Redesigning a minibinder against a YciI family protein

The target is a YciI family protein from Alphaproteobacteria.

Target sequence: MRRIPSSLFLLAACLFASSASAASEPAEVAPEATAATASELFVVIYRPGPAWQTGRPMNEQGLLPHGRYMRGLLDAGSLFAGGGFVGSDGGMAVLRAADLEAARAMVSVDPAVTSGIFVAEVEHWRPRFQSPEPLPRRASGS

Starting binder sequence: SELEELKKEFKREAKRRFESVLRLYRSGKMSADRLKEVRAAVEVYYALVGQATSEEAVRILRDSADDYLDAIERKYGLN

The two are predicted to dock like this:
């Protein structure tokens, strides 16, 4: 069975996100940096996708590029929290972005998604209950 | 600063890489929809690099962007 390529998945997501706005930005316009305030939070749920190898643990799926991308997001201030599930395959990330379209774009370039190892669902999240205590850290590499 | 210079280098290189992708599109090797997808991806990296506060963060994001663009160029005929 032929797996749907990650680029096809990305194209479909982009079409949903961007098609309503305008034909005023043709595809040939060079990318520009824009000043955007990343003030909203988005929950991303990662689950095994078409390229996931059943029976192999998560650390054998080829997710090192995904881990580097998550580190990049963290260091750029766009990852609020993230981690793998204990006892099941997949994980969760909380992204900081200006809107849902921006959050979905950040997920669409994730190597786990482009490779098909994970599929991702993105939900706009507004915290209502929040502890003043920081999240516990793993007792590792102190 | 070294951080600001590294960010400027990233932007110059990403622009150069995108012009190579434009040549694939103009030559008929890439659809308009695919070009829009690549443009959106480069914009994600511009925003993330712009937000980065360390040289290490910029290097990580640059390497990720390079991996993405290398895959695009291999798929559509540039090595």
């Amino acid at each position: 069975m032929r797996r749907i390529p990650s680029s096809l998945f990305l194209l479909a997501a982009c079409l949903f996100a961007s098609s309503a706005s305008a034909a005023s930005e043709p595809a040939e316009v060079a990318p520009e940096a824009t000043a955007a305030t990343a003030s909203e939070l988005f929950v991303v749920i990662y689950r095994p996708g078409p390229a996931w190898q059943t029976g192999r643990p998560m650390n054998e799926q080829g997710l090192l590029p995904h881990g580097r991308y998550m580190r990049g997001l963290l260091d750029a201030g766009s990852l609020f929290a993230g981690g793998g599930f204990v006892g099941s395959d997949g994980g969760m990330a909380v992204l900081r972005a200006a809107d849902l379209e921006a959050a979905r774009a950040m997920v669409s370039v994730d190597p786990a998604v482009t490779s098909g190892i994970f599929v991702a669902e993105v939900e706009h999240w507004r915290p209502r209950f929040q502890s003043p205590e920081p999240l516990p850290r793993r007792a590792s590499g102190s | 600063s070294e951080l600001e210079e590294l960010k400027k280098e990233f932007k110059r290189e990403a622009k150069r890489r995108f012009e190579s992708v434009l040549r694939l599109y103009r030559s008929g090797k890439m659809s308009a929809d695919r070009l829009k997808e690549v443009r959106a991806a480069v914009e994600v990296y511009y925003a993330l690099v712009g937000q980065a506060t360390s040289e290490e963060a910029v290097r990580i994001l640059r390497d990720s962007a390079d991996d993405y663009l290398d895959a695009i160029e291999r798929k559509y005929g540039l090595n």

All structures and binding effects described here are computed estimates that have not been tested experimentally.

The first variant combined L35I and Y45D in the binder's second helix and was predicted to weaken binding sharply. L35 had no steady contact with the target, whereas Y45 rested against target Y69 and V109. The variant could not be placed reliably. Putting a charged aspartate against those hydrophobic side chains is the likelier cause, although the swaps were not tested separately. The starting design remained the current lead.

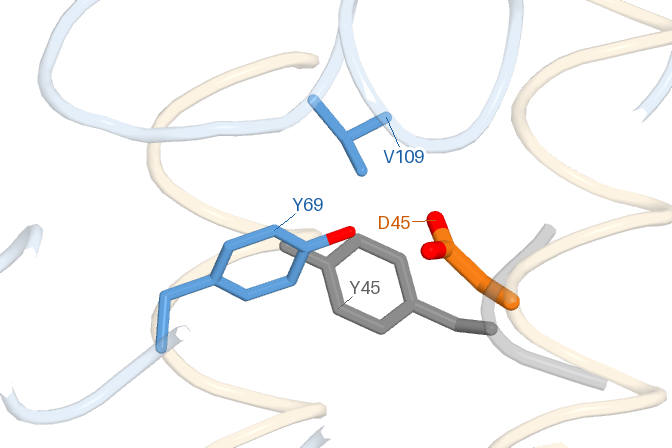
Y45D beside target Y69 and V109, with the old side chain in gray, the new one in orange and target residues in blue. The close-ups each come from a single predicted structure, whose polar contacts are dashed; the text goes by what most predictions agree on, which may be fewer bonds.

T53K, in the loop between the binder's second and third helices, was predicted to be neutral. Threonine only grazed target D75, and lysine did the same despite its complementary charge. A salt bridge appeared elsewhere, between binder R26 and target E28, without a net gain. The swap was not kept.

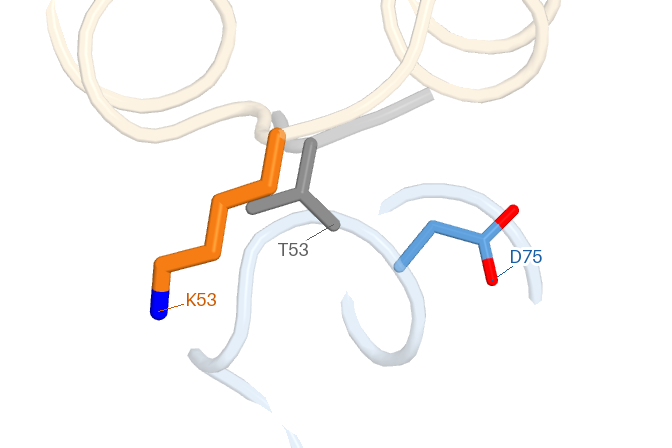
T53K next to target D75.

L61A, in the third helix, was strongly disfavored by the calculation. The leucine had lain against G72 on a target helix, and with alanine the model found no dependable binding mode. Glycine has no side chain, so the binder probably has to supply the bulk that fills this spot.

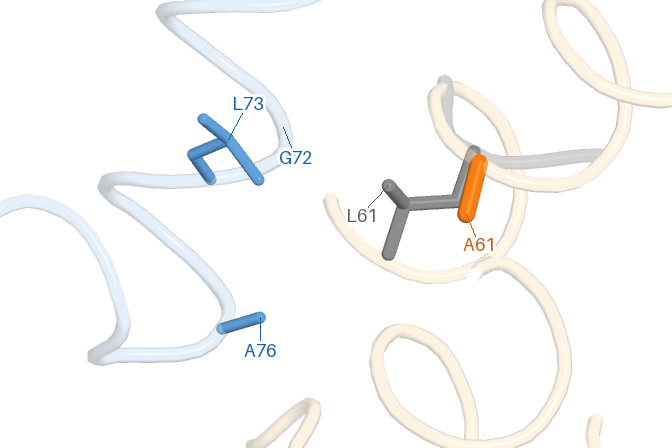
L61A with target G72, L73 and A76, the variant laid onto the earlier design's pose.

The swap K75I, further along the third helix, was predicted to strengthen binding. Neither lysine nor isoleucine made steady contact with the target, so any benefit was presumably indirect. The binder shifted, its R26 formed a salt bridge with target E28, and its R39 hydrogen-bonded to the backbone of target P26 and A27. This variant became the current lead.

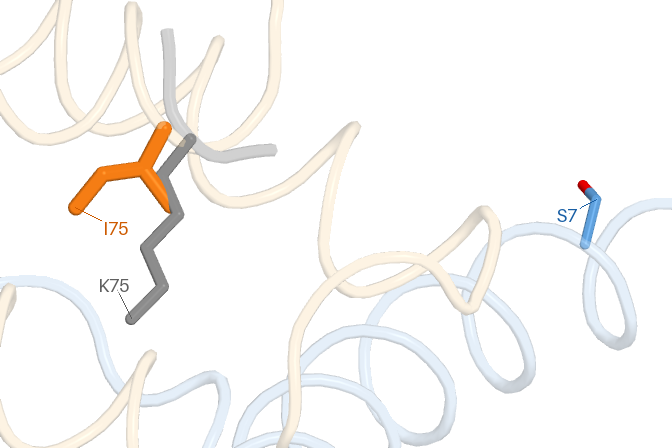
K75I with target S7.

Pairing K36Y with L48V in the second helix gave a variant predicted to bind much worse. K36 had leaned on target A27, while the tyrosine only brushed target L15. L48 had reached both L73 and A76 on the target, but the shorter valine kept only L73. As the pose moved, binder Y25 and L35 lost their contacts with target E28, and new contacts elsewhere did not compensate. Poorer hydrophobic filling at position 48 may have contributed, but either swap could be responsible. Both were dropped.

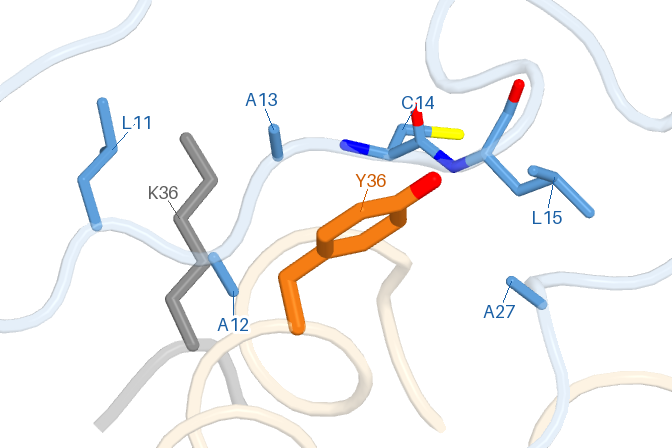
K36Y among target L11, A12, A13, C14, L15 and A27.

L35M with Y46N, also in the second helix, was predicted to be deleterious. In the current lead, L35 touched target A27 and E28, and Y46 lay along target P31, E32 and A33. Methionine made no lasting contact, and the small, polar asparagine merely skimmed P31 and A33. Binder L22, Y25 and K36 lost contacts in the same region, suggesting a general loosening of the hold on this stretch of the target.

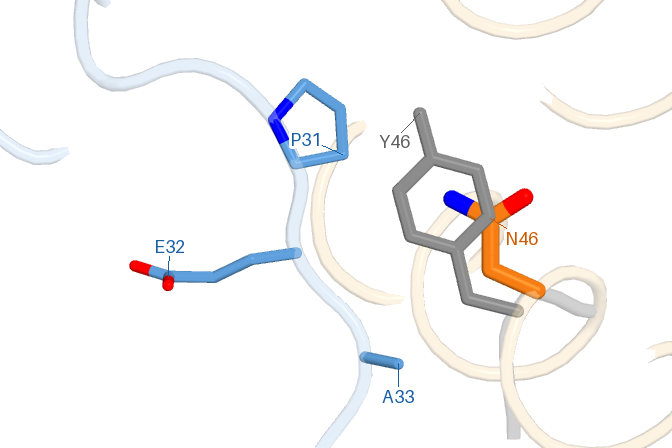
Y46N alongside target P31, E32 and A33.

The calculation favored the combination of Q51N in the second helix and D67M in the third. Q51 had hydrogen-bonded to target S78 and to the backbone of target A76, whereas asparagine simply sat against A76. D67 gave up a salt bridge with target R68, and the methionine settled onto target P65. Exposed polar interactions compete with water, so covering a proline ring may have been worth more than those bonds, though neither swap can be credited alone. Both joined K75I in the current lead.

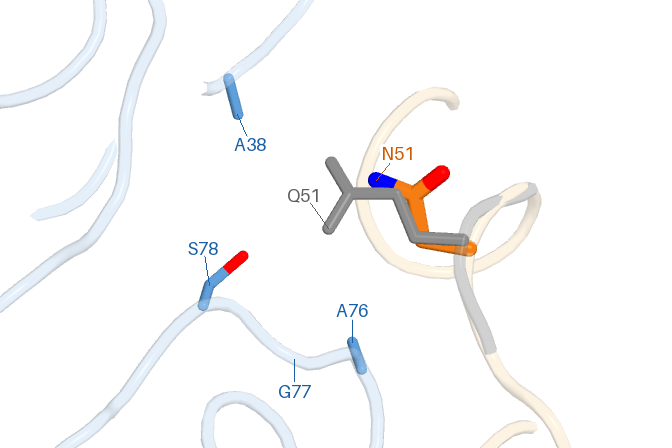
Q51N with target A38, A76, G77 and S78.

L48D was predicted to weaken binding severely. The leucine, in the middle of the binding face of the second helix, had nestled against target L73 and A76, and the aspartate variant had no trustworthy docked structure. Burying a carboxylate against nonpolar side chains costs it its surrounding water and offers little in return. Together with the earlier valine variant, this suggested that position 48 needs both hydrophobicity and reach.

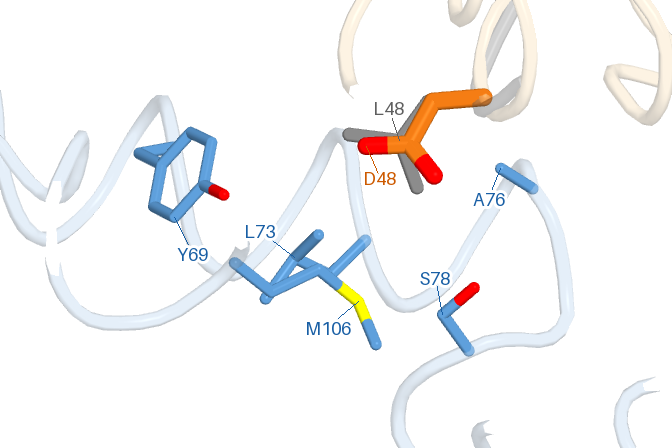
L48D with target Y69, L73, A76, S78 and M106, the variant laid onto the earlier design's pose.

R26E in the first helix, together with Y45L in the second, was predicted to bind far better. The binder adopted a different pose. Its R26 salt bridge to target E28 was gone, and the glutamate only just reached target R2. At position 45, leucine kept the contact with target V109 but gave up the one with target Y69. A smaller hydrophobic side chain may have let the helices seat differently, and the charge reversal may have released the old arrangement, but their contributions cannot be separated. The current lead took on both swaps.

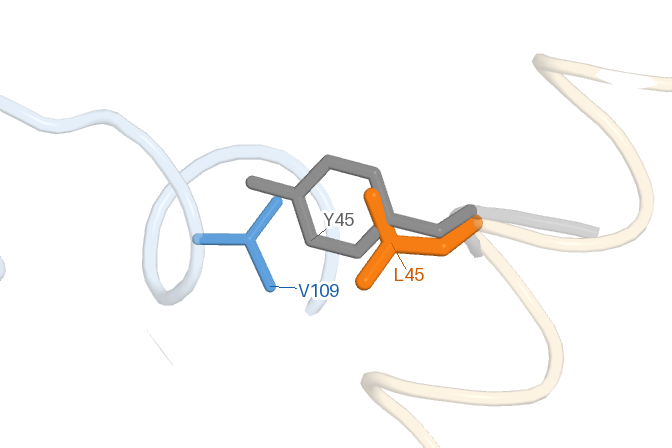
Y45L against target V109, with the old binder laid onto the new pose.

K15R in the first helix and D63E in the third left predicted binding about the same. Position 15 had no steady target contact with either residue. The longer glutamate at 63 formed a salt bridge with target R68 that aspartate had not, and the pose shifted. As before, an extra surface charge pair came with no clear gain, and the current lead was unchanged.

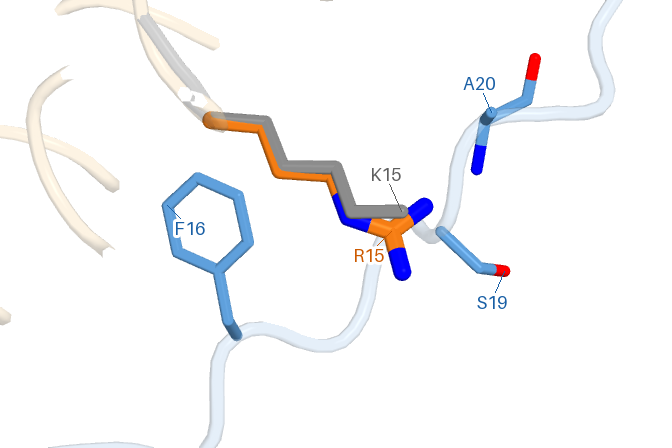
K15R with target F16, S19 and A20, the old binder laid onto the new pose.

A variant carrying F18T in the first helix and A47P in the second was predicted to bind worse. Neither position had a steady target contact before or after, so the contacts do not explain the result, although the pose moved. Proline disrupts a helix's backbone hydrogen bonding, and replacing phenylalanine with threonine could loosen the binder's own packing. Either might have distorted the binding face.

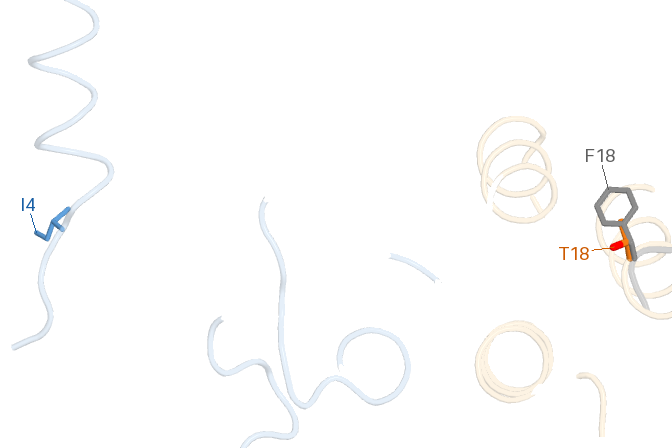
F18T with target I4.

E43Y in the second helix plus S54K in the loop after it was predicted to be neutral. E43 had only a glancing contact with target L8, and in the shifted pose the tyrosine rested on target A30. S54 had hydrogen-bonded to target D75. Lysine did so through its backbone and also lay against D75, which suggested that the bond did not require serine. Neither swap was adopted.

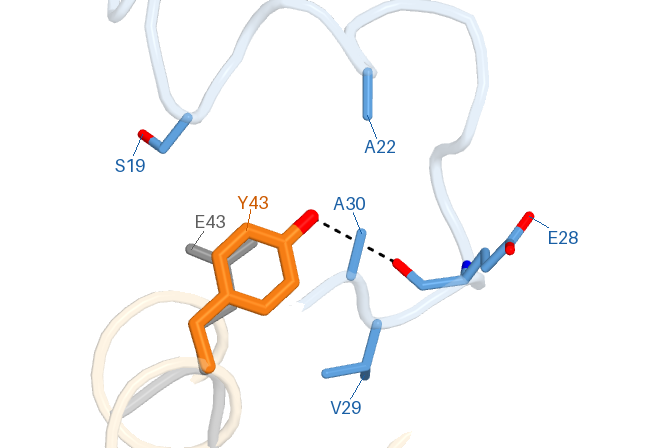
E43Y with target S19, A22, E28, V29 and A30, the old binder laid onto the new pose.

With E43A and G50D, both in the second helix, the calculation again showed no real preference. The pose shifted, and alanine traded the faint contact with target L8 for an equally faint one with target F16. Position 50 had no stable target contact as glycine or aspartate. Since both large and small replacements were tolerated at 43, that position probably contributed little in this pose. The current lead stayed.

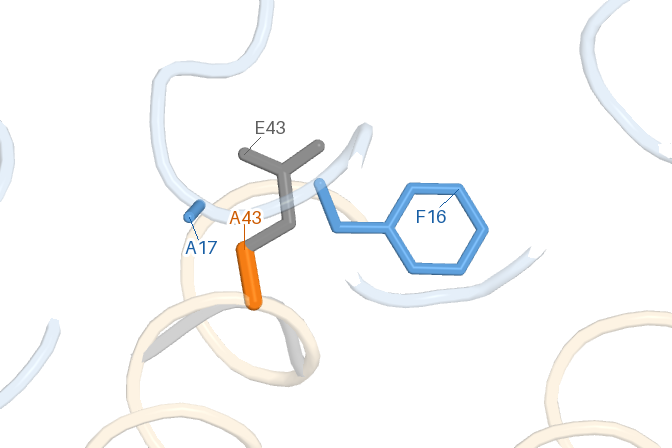
E43A with target F16 and A17, the old binder laid onto the new pose.

K11R was predicted to make little difference and was not retained. This first-helix position lay away from the target, and the swap preserved its positive charge. The pose moved somewhat, but arginine found no partner on the target either.

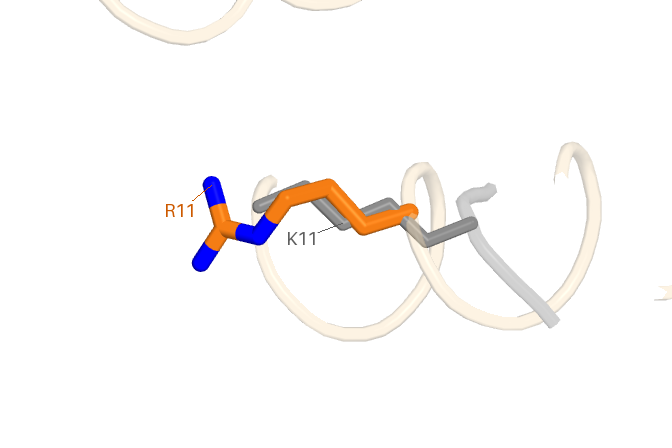
K11R, with no target residue close enough to be drawn.

The conservative second-helix pair E37D and Y46F was also predicted to be neutral and was left out. Position 37 made no steady target contact with either acid. Y46 by now only grazed target L8, and phenylalanine lay against target F9 after a shift in pose. The tyrosine hydroxyl therefore seemed dispensable in this arrangement.

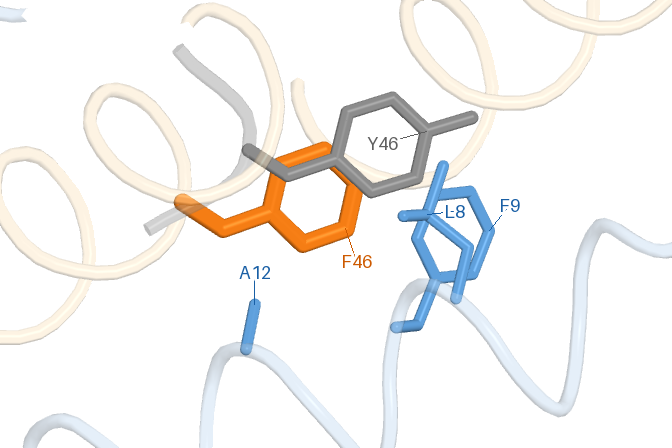
Y46F beside target L8, F9 and A12.

L45E in the second helix, combined with S54Q in the loop, was disfavored by the calculation. Glutamate still touched target V109, but it put a charge where leucine had offered a nonpolar surface. Glutamine at 54 lay against target D75 and made a backbone hydrogen bond to it, much as lysine had. The pose shifted, and a new salt bridge from binder D63 to target R68 did not make up the loss. Position 45 is the likelier culprit, consistent with the earlier aspartate variant, although neither acid was tested alone.

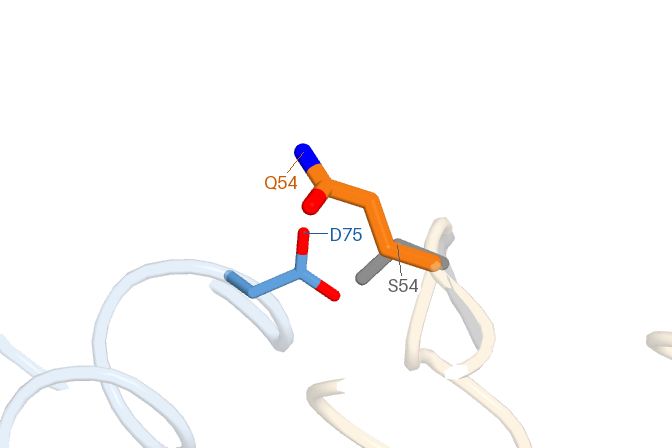
S54Q next to target D75, with the old binder laid onto the new pose.

A41M in the second helix and A57H in the third were together predicted to be strongly deleterious. A41 had lightly touched target A105, S108 and V109, while A57 sat directly against target D75. With both enlarged, the model could not settle on a credible complex. The helices may approach the target too closely for a bulky side chain at one or both sites.

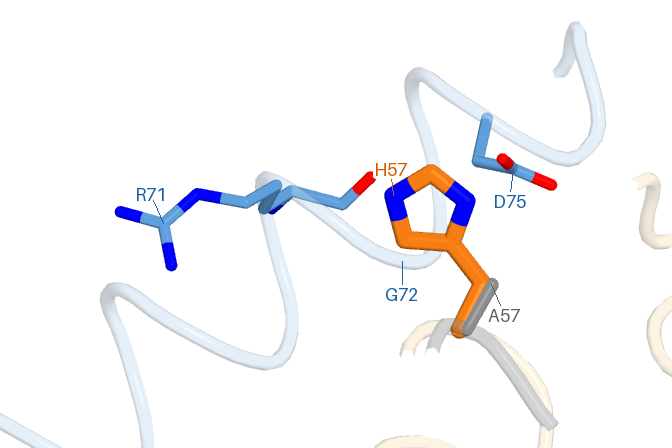
A57H with target R71, G72 and D75, the variant laid onto the earlier design's pose.

The best design overall carried R26E, Y45L, Q51N, D67M and K75I. It was predicted to bind far better than the starting design, with a confidently modeled interface.

Final binder sequence: SELEELKKEFKREAKRRFESVLRLYESGKMSADRLKEVRAAVEVLYALVGNATSEEAVRILRDSADMYLDAIERIYGLN

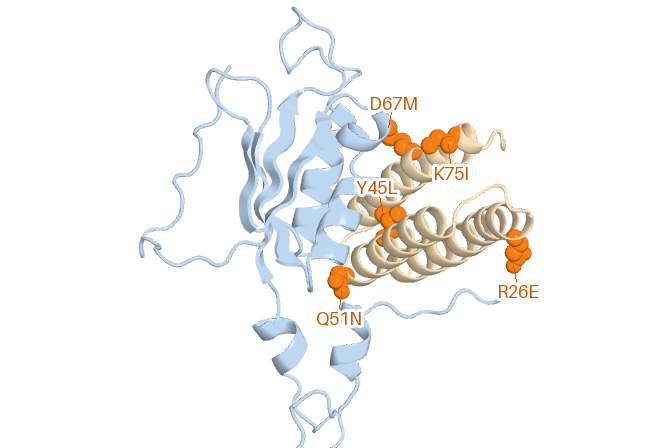
The whole final complex, with the target in pale blue, the binder in pale orange and side chains that differ from the start as orange spheres.

For this target, the predictions favor a largely hydrophobic face built from the binder's second and third helices. On the second, V44 meets target A102, A105 and M106, L45 covers target V109, and L48 reaches target L73, A76 and M106, with N51 also against A76. On the third, I60 lies on target R68 and L61 on target Y69, while S64, M67 and Y68 together cover target P65, Y69, S108, V109 and P111. The clearest preferences are for leucine-sized nonpolar side chains at 48 and 61, each supported by a single swap. Paired swaps point to leucine at 45 and methionine at 67.

At the polar edge, the models favor hydrogen bonds from binder loop residues T53 and S54 to target D75, with some freedom of side chain at 54. Small residues look safest at binder positions 41 and 57. The predictions argue against acids at 45 or 48, shorter side chains at 48 or 61, and probably proline within the second helix. Extra surface salt bridges offered no dependable predicted benefit, so a close nonpolar fit appears to be the better priority.